Mutations in a minibinder against a bacterial response regulator

The site on this bacterial response regulator posed a mixed chemical problem. Leucines and aromatic rings lay among charged side chains and exposed backbone, so a binder had to cover nonpolar surface while compensating the polar groups it took out of water. The starting design, an 86-residue minibinder, met this surface with its second and third helices. All structures and changes in binding described here came from computation, not from experiment.

Target sequence: MAISVLLVDDEENFVETLAKRLTLRRFDIITATRADQAFAALNENPIDVVLLDVRMPDLDGIEATRTIKNAHPLVEVILLTGHASIETSLEGMEMGAFDYLLKPVNIDELVYKIEDAHRKKELQEEKIRRLAEKTDDAGGEE

Starting binder sequence: AKKELKRLRKKIKKTMKKLRKLIKKGDPKDLKSMKMYAFLLNKLISQYKEVVWNSSDDPADHETLQEFFRQQSELRRGVWDFEAAQ

Backbone model:
Amino acid sequence: MAISVLLVDDEENFVETLAKRLTLRRFDIITATRADQAFAALNENPIDVVLLDVRMPDLDGIEATRTIKNAHPLVEVILLTGHASIETSLEGMEMGAFDYLLKPVNIDELVYKIEDAHRKKELQEEKIRRLAEKTDDAGGEE
Amino acid sequence: AKKELKRLRKKIKKTMKKLRKLIKKGDPKDLKSMKMYAFLLNKLISQYKEVVWNSSDDPADHETLQEFFRQQSELRRGVWDFEAAQ
Repeated sequence: MAISVLLVDDEENFVETLAKRLTLRRFDIITATRADQAFAALNENPIDVVLLDVRMPDLDGIEATRTIKNAHPLVEVILLTGHASIETSLEGMEMGAFDYLLKPVNIDELVYKIEDAHRKKELQEEKIRRLAEKTDDAGGEE
Repeated sequence: AKKELKRLRKKIKKTMKKLRKLIKKGDPKDLKSMKMYAFLLNKLISQYKEVVWNSSDDPADHETLQEFFRQQSELRRGVWDFEAAQ
């Protein structure tokens, strides 16, 4: 199954170009250029990984990371950041972002980070599944 | 540019070595340090990427950068696998 990626950045040309490159790498890409579009996509689609620009006009990336992790704790967030935003990306890491990537985007670097974020999500899902099985076994046998 | 790349390669390799040692040791008390070195590693590789992007046509520099991306991914997976097993 393809990894489902939501790309969130207000720069339309960047979003279009990067989405095409990631689609060639066999990811399922959904794009958003505004915060309301991003949150609607998260609620309506099974998203594995969010690529989130740190600076958006209608939402800062730190608050967006907090919101996403609160509402969708298993979704992993990778922050896309410029030089001026590296310290802000550290704050995003404290809010639960998986990692950050400094622009300009190297596609091989990004693919590694997406795959690693997805692996972390899979490990967390397996842990939850194992805990649920233990609870069911104890309760169901009584 | 070549001097800066050499300096960064040394720092990156040293940071990777420290992180690998912590992961191999596997002490739960070191988890915060593992994450700190992983963050530092990402910062150093990002600096190396920028110098290569701005100033190098040498295929060897680009090959080294690709190897750093691969090794970073391997180390990050090691940290998360360790954390998940706790």

Each mutant was made from the running best, initially the starting design, and compared with it.

1. Phe69Arg replaced a ring on the binder's third helix that lay against target Asn106, Glu109 and Tyr112. Computed binding went down sharply, and the mutant had no reliable bound structure. A positive charge near Glu109 apparently could not make up for the lost ring.

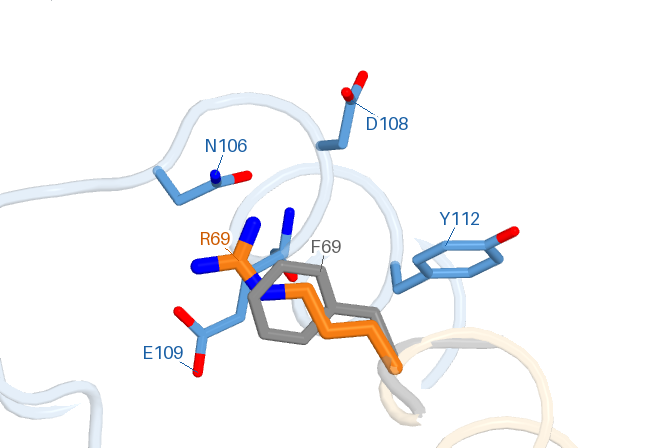
Phe69Arg overlaid on the earlier pose near target Asn106, Glu109 and Tyr112, with the old side chain gray, the new one orange and target residues blue. The close-ups each come from a single predicted structure, whose polar contacts are dashed; the text counts only contacts that most of the models share.

2. Phe69Tyr kept the ring that met target Asn106, Glu109 and Tyr112 and added a hydroxyl. The mutant was far less likely to bind, by the model, and could not be placed with confidence. The ring's tip may have had neither room nor a suitable partner for a polar group.

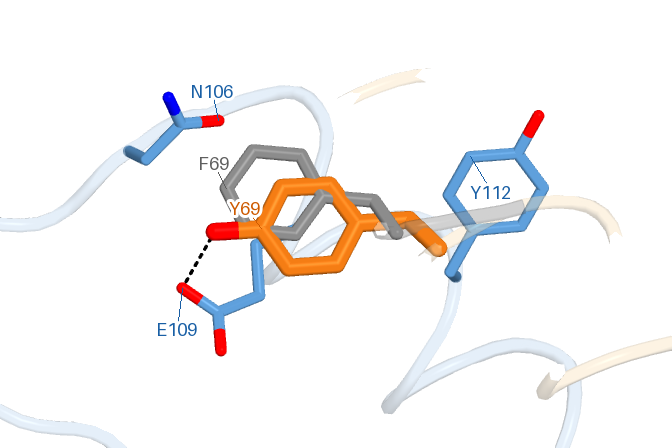
Phe69Tyr beside target Asn106, Glu109 and Tyr112.

3. Arg76Phe changed a third-helix arginine that hydrogen-bonded to the backbone of target Phe98 and formed a salt bridge with Asp99. It was computed to be highly unfavorable. No trustworthy complex emerged, plausibly because a phenyl ring supplies neither a donor nor a charge.

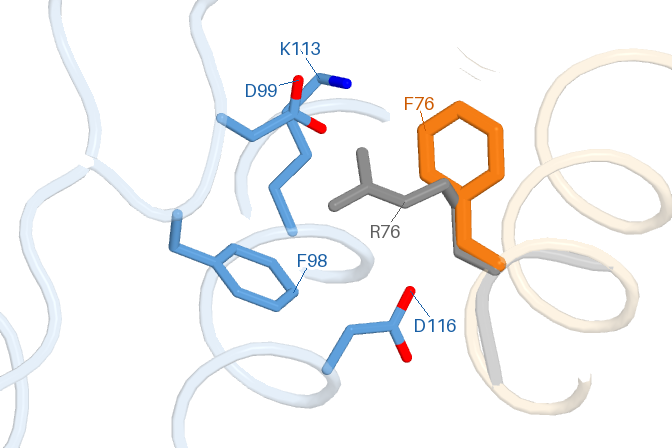
Phe replacing Arg76, overlaid on the earlier pose near target Phe98, Asp99, Lys113 and Asp116.

4. Arg76Gly removed the side chain that reached target Phe98 and Asp99. Computed binding fell steeply, leaving the binder's position uncertain. Loss of the arginine's polar contacts was the simplest explanation, though glycine may also have loosened the helix.

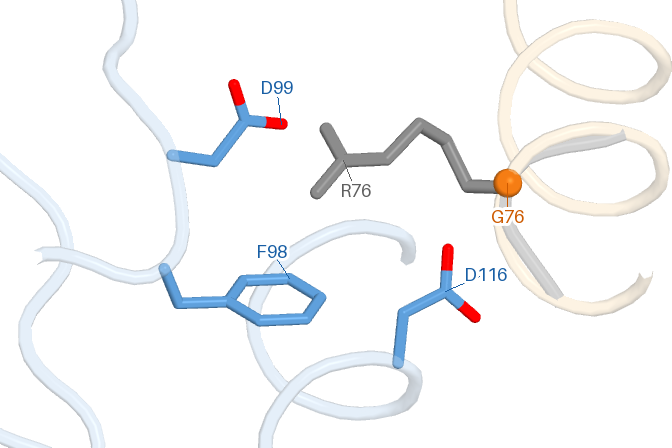
Arg76Gly overlaid on the earlier pose, with target Phe98, Asp99 and Asp116.

5. Gln72Asp put an acid in place of a third-helix glutamine that only grazed target Lys113. By the model, binding became much less likely, with no dependable arrangement of the chains. So light a contact hardly explained the loss, but the new charge may have been repelled by nearby target Asp99.

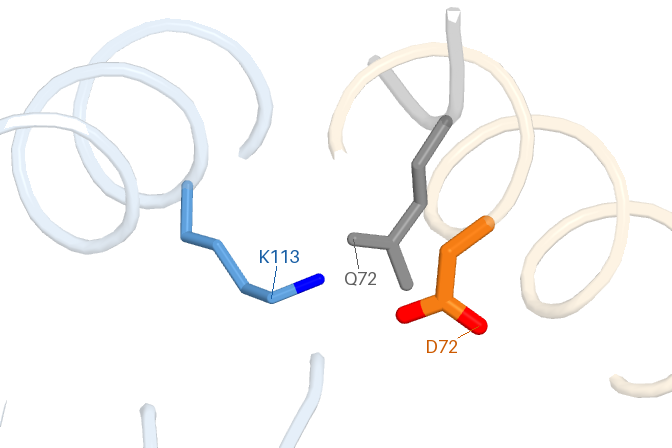
Gln72Asp beside target Lys113.

6. Phe39Asn, on the second helix, exchanged a ring resting on target Leu90 and Tyr100 for a small amide. Computed binding went down. The asparagine merely brushed Tyr100, probably leaving this hydrophobic patch poorly covered. Elsewhere, binder Trp80 traded its contact with target Lys120 for one with Asp116.

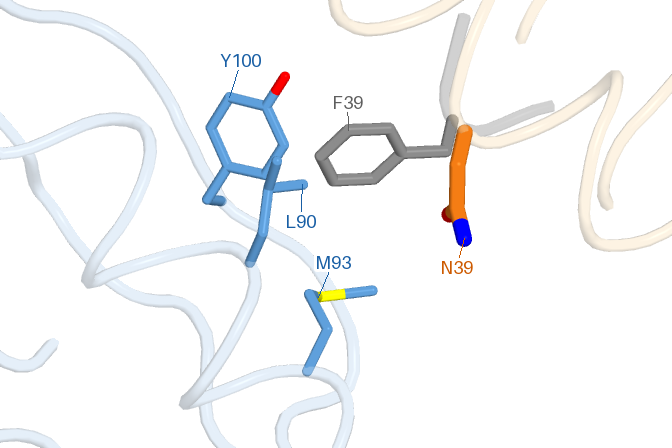
Phe39Asn with target Leu90, Met93 and Tyr100.

7. Trp53Tyr altered a second-helix aromatic that sat against target Pro104. Computed binding went up, and this mutant became the running best. The tyrosine stayed on the proline and added a hydrogen bond to target Asn106, while binder Arg77 gained packing against target Asp116. The phenol seemed to suit a loop offering both a nonpolar ring and a polar partner.

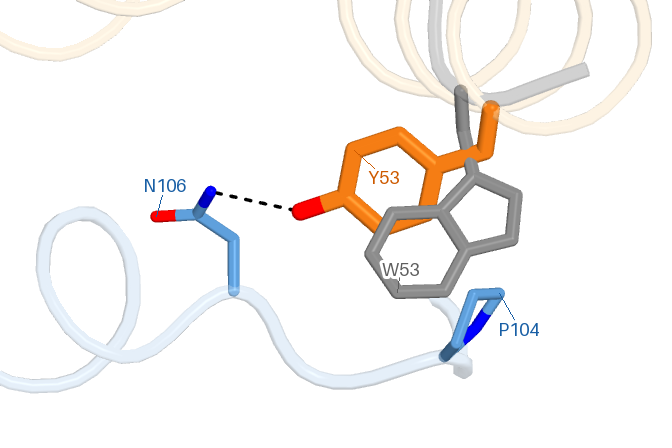
Trp53Tyr beside target Pro104 and Asn106.

8. Trp80Gln replaced a third-helix indole that lay along target Lys120 and Leu123 in the new running best. The mutation was computed to be strongly unfavorable, and the model settled on no convincing complex. Glutamine was probably too polar to cover the leucine and the hydrocarbon stem of the lysine.

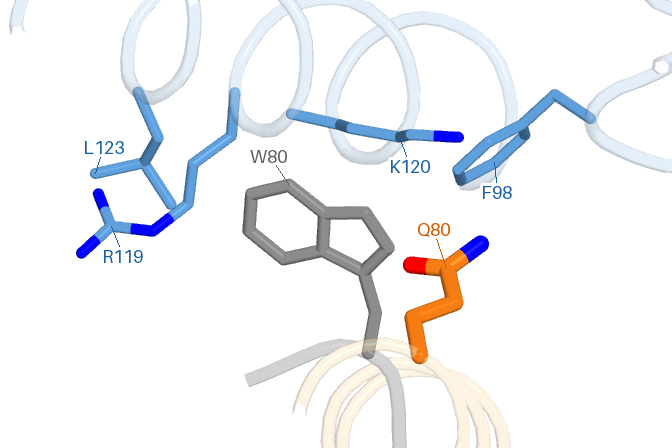
Trp80Gln among target Phe98, Arg119, Lys120 and Leu123.

9. Arg76Ile put a branched hydrocarbon where arginine donated a hydrogen bond to the backbone of target Phe98. The model made this mutant far less likely to bind and could not place it reliably. With aromatic, aliphatic and absent side chains all faring alike, the position appeared to need arginine's long reach and polar tip.

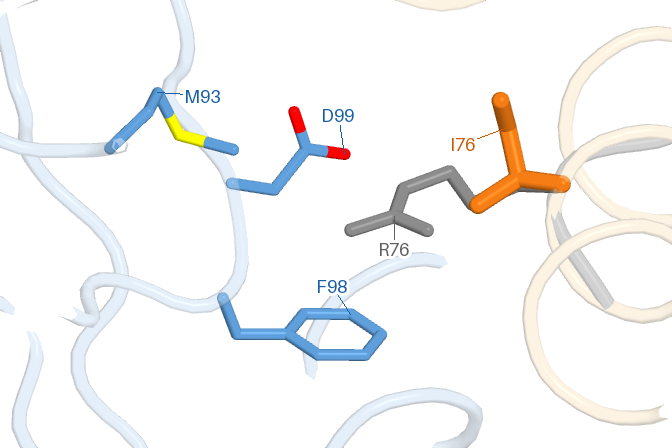
Arg76Ile overlaid on the earlier pose near target Met93, Phe98 and Asp99.

10. Phe69His offered a smaller, more polar ring to the surface that phenylalanine covered on target Asn106, Glu109 and Tyr112. There was a large drop in computed binding, and the bound geometry was uncertain. Taken with arginine and tyrosine, histidine suggested that a flat group was not enough unless it was also nonpolar.

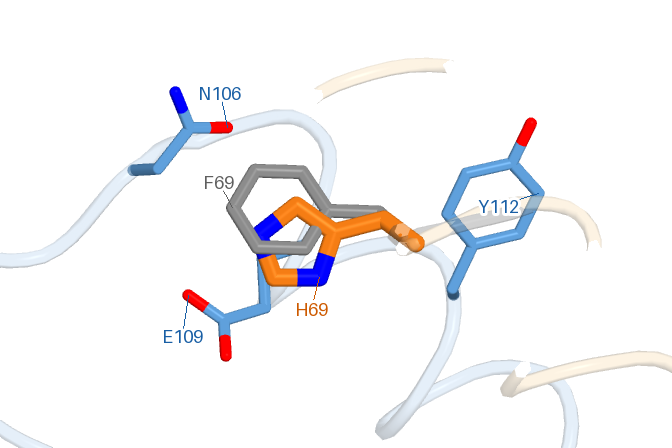
Phe69His overlaid on the earlier pose, with target Asn106, Glu109 and Tyr112.

11. Gln72Trp introduced a bulky ring where glutamine had just reached target Lys113. It was computed to be very unfavorable. The tryptophan only skimmed target Asp99 and Lys113, so the contacts did not explain the result. Like aspartate, it may have disturbed the neighboring polar network.

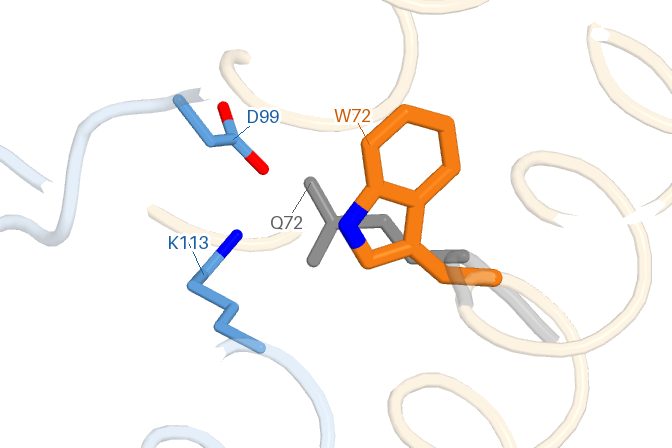
Gln72Trp near target Asp99 and Lys113.

12. Lys49Trp changed a second-helix lysine that hydrogen-bonded to the backbone of target Leu102 and Pro104 and paired with Glu109. The mutant was less likely to bind, by the model. Tryptophan kept the Pro104 bond and leaned on target Asn106, but lost the Leu102 bond and the salt bridge. Binder Tyr53 also lost its bond to Asn106, while binder Phe69 picked up target Asp108. The added packing apparently did not repay the polar losses.

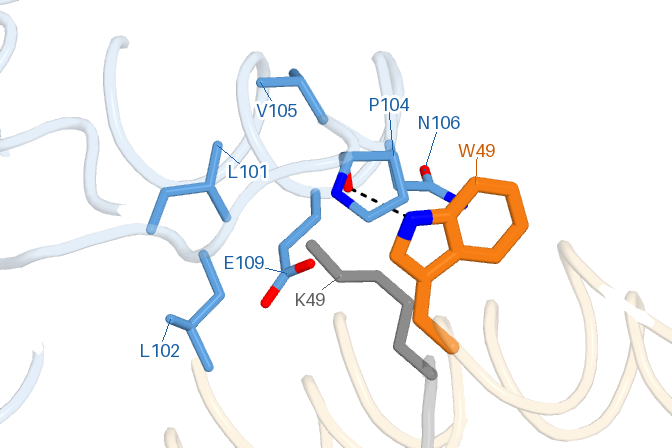
Lys49Trp with target Leu102, Pro104, Asn106 and Glu109.

13. Asn42His altered a second-helix amide that hydrogen-bonded to target Asp99, Lys113 and the backbone of Tyr100, and also lay against that tyrosine. Computed binding went far down. Histidine retained these contacts except the bond to Lys113, but binder Phe39 came off target Leu90 and Tyr100, and binder Ser46 off target Leu102. The larger ring may have propped the helix away from the target.

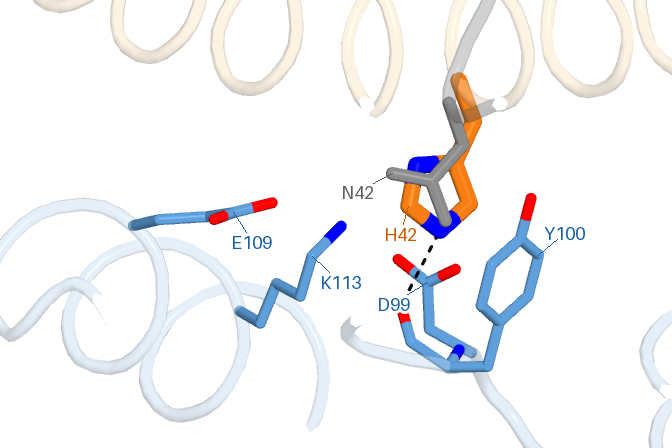
Asn42His among target Asp99, Tyr100, Glu109 and Lys113.

14. Glu50Met replaced a second-helix acid that touched and hydrogen-bonded to target His83. The mutation was computed to be favorable and joined Trp53Tyr in the running best. Methionine left the histidine and settled against target Leu102 and Pro104. Covering those nonpolar side chains was probably worth more than a hydrogen bond for which water could compete.

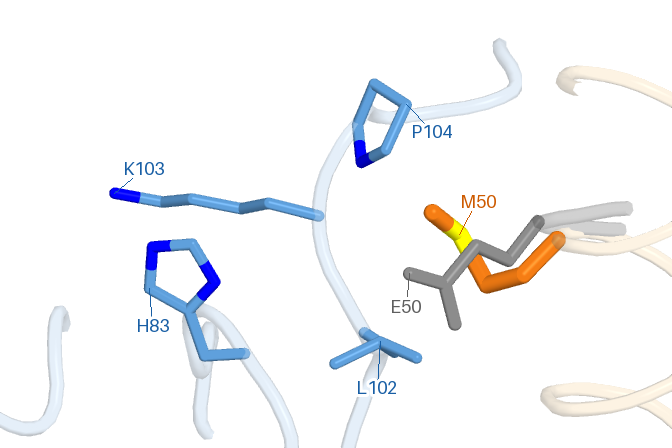
Glu50Met with target His83, Leu102, Lys103 and Pro104.

15. Trp80Ile put a smaller aliphatic side chain in place of the indole, which now rested on target Phe98 and Lys120. The mutant was more likely to bind, by the model, and became the running best. Isoleucine kept those partners and added target Asp116, while binder Arg76 gained packing against Phe98. Set beside glutamine, this suggested that hydrophobic character mattered more than size, and that a compact residue let the arginine fit more closely.

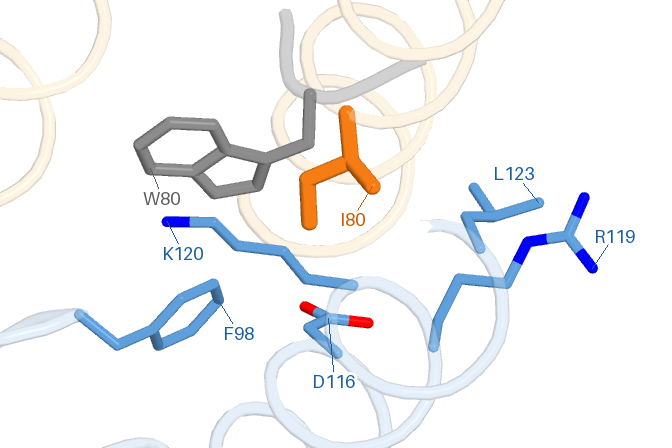
Trp80Ile among target Phe98, Asp116, Lys120 and Leu123.

16. Ser73Leu enlarged a third-helix serine that sat against target Tyr112 and hydrogen-bonded to Asp116. Computed binding dropped a long way. Leucine still met Tyr112 but could not make the hydrogen bond. Binder Arg70 also left Tyr112, and binder Arg76 lost its salt bridge to target Asp99, as though the extra bulk had shifted the helix.

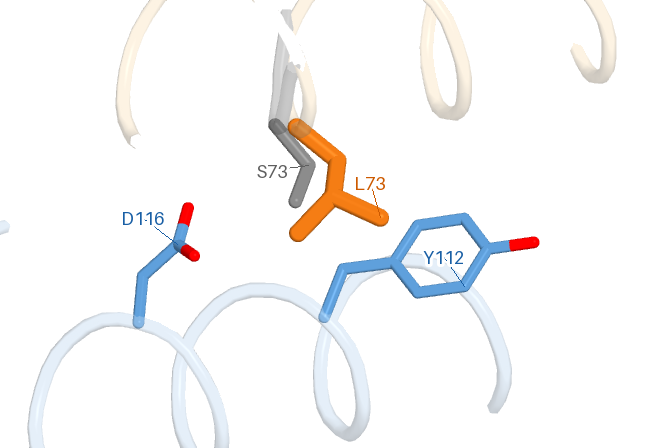
Ser73Leu beside target Tyr112 and Asp116.

17. Gln86Glu placed an acidic side chain at the binder's C-terminus, where glutamine made only glancing contact with target Lys127. Computed binding was essentially unchanged, and the mutation was not kept. Glutamate touched the lysine just as lightly, and was presumably too exposed and mobile to form a useful ion pair.

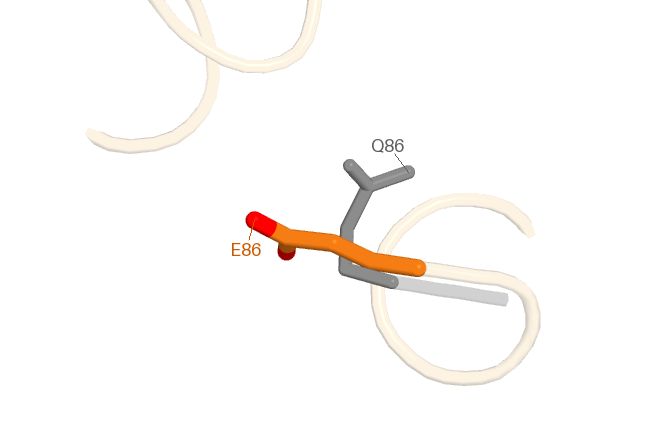
Gln86Glu, with no target residue close enough to be drawn.

The best design overall carried Glu50Met, Trp53Tyr and Trp80Ile. By the model it was far more likely to bind than the starting design, and its interface was predicted with confidence.

Its sequence: AKKELKRLRKKIKKTMKKLRKLIKKGDPKDLKSMKMYAFLLNKLISQYKMVVYNSSDDPADHETLQEFFRQQSELRRGVIDFEAAQ

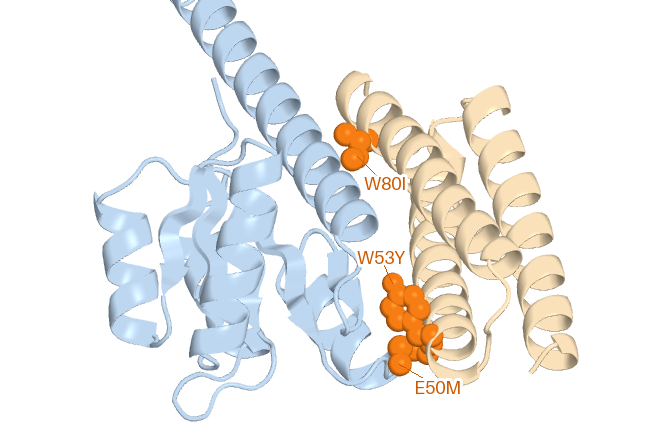
The whole final complex, with the target pale blue, the binder pale orange, and binder Met50, Tyr53 and Ile80 as orange spheres.

The predictions favored a binder that met this target's backbone and charges with closely fitted polar side chains. These were Asn42 for target Asp99, Tyr100 and Lys113; Lys49 for target Glu109 and the backbone of Leu102 and Pro104; a small Ser73 for target Asp116; and Arg76 for target Phe98 and Asp99. Binder Arg77 and Asp81 added salt bridges to target Asp116 and Arg119, though neither was varied.

Around those polar contacts, the predictions favored nonpolar cover: Phe39 over target Leu90 and Tyr100, Met50 over Leu102 and Pro104, Phe69 against Tyr112, and a compact Ile80 against Phe98 and Lys120. At binder position 53 they preferred tyrosine, which could both cover target Pro104 and hydrogen-bond to Asn106. They argued against polar replacements at binder positions 39, 69 and 80, extra bulk at 42, 49, 72 and 73, an acid at 72, and giving up the arginine at 76.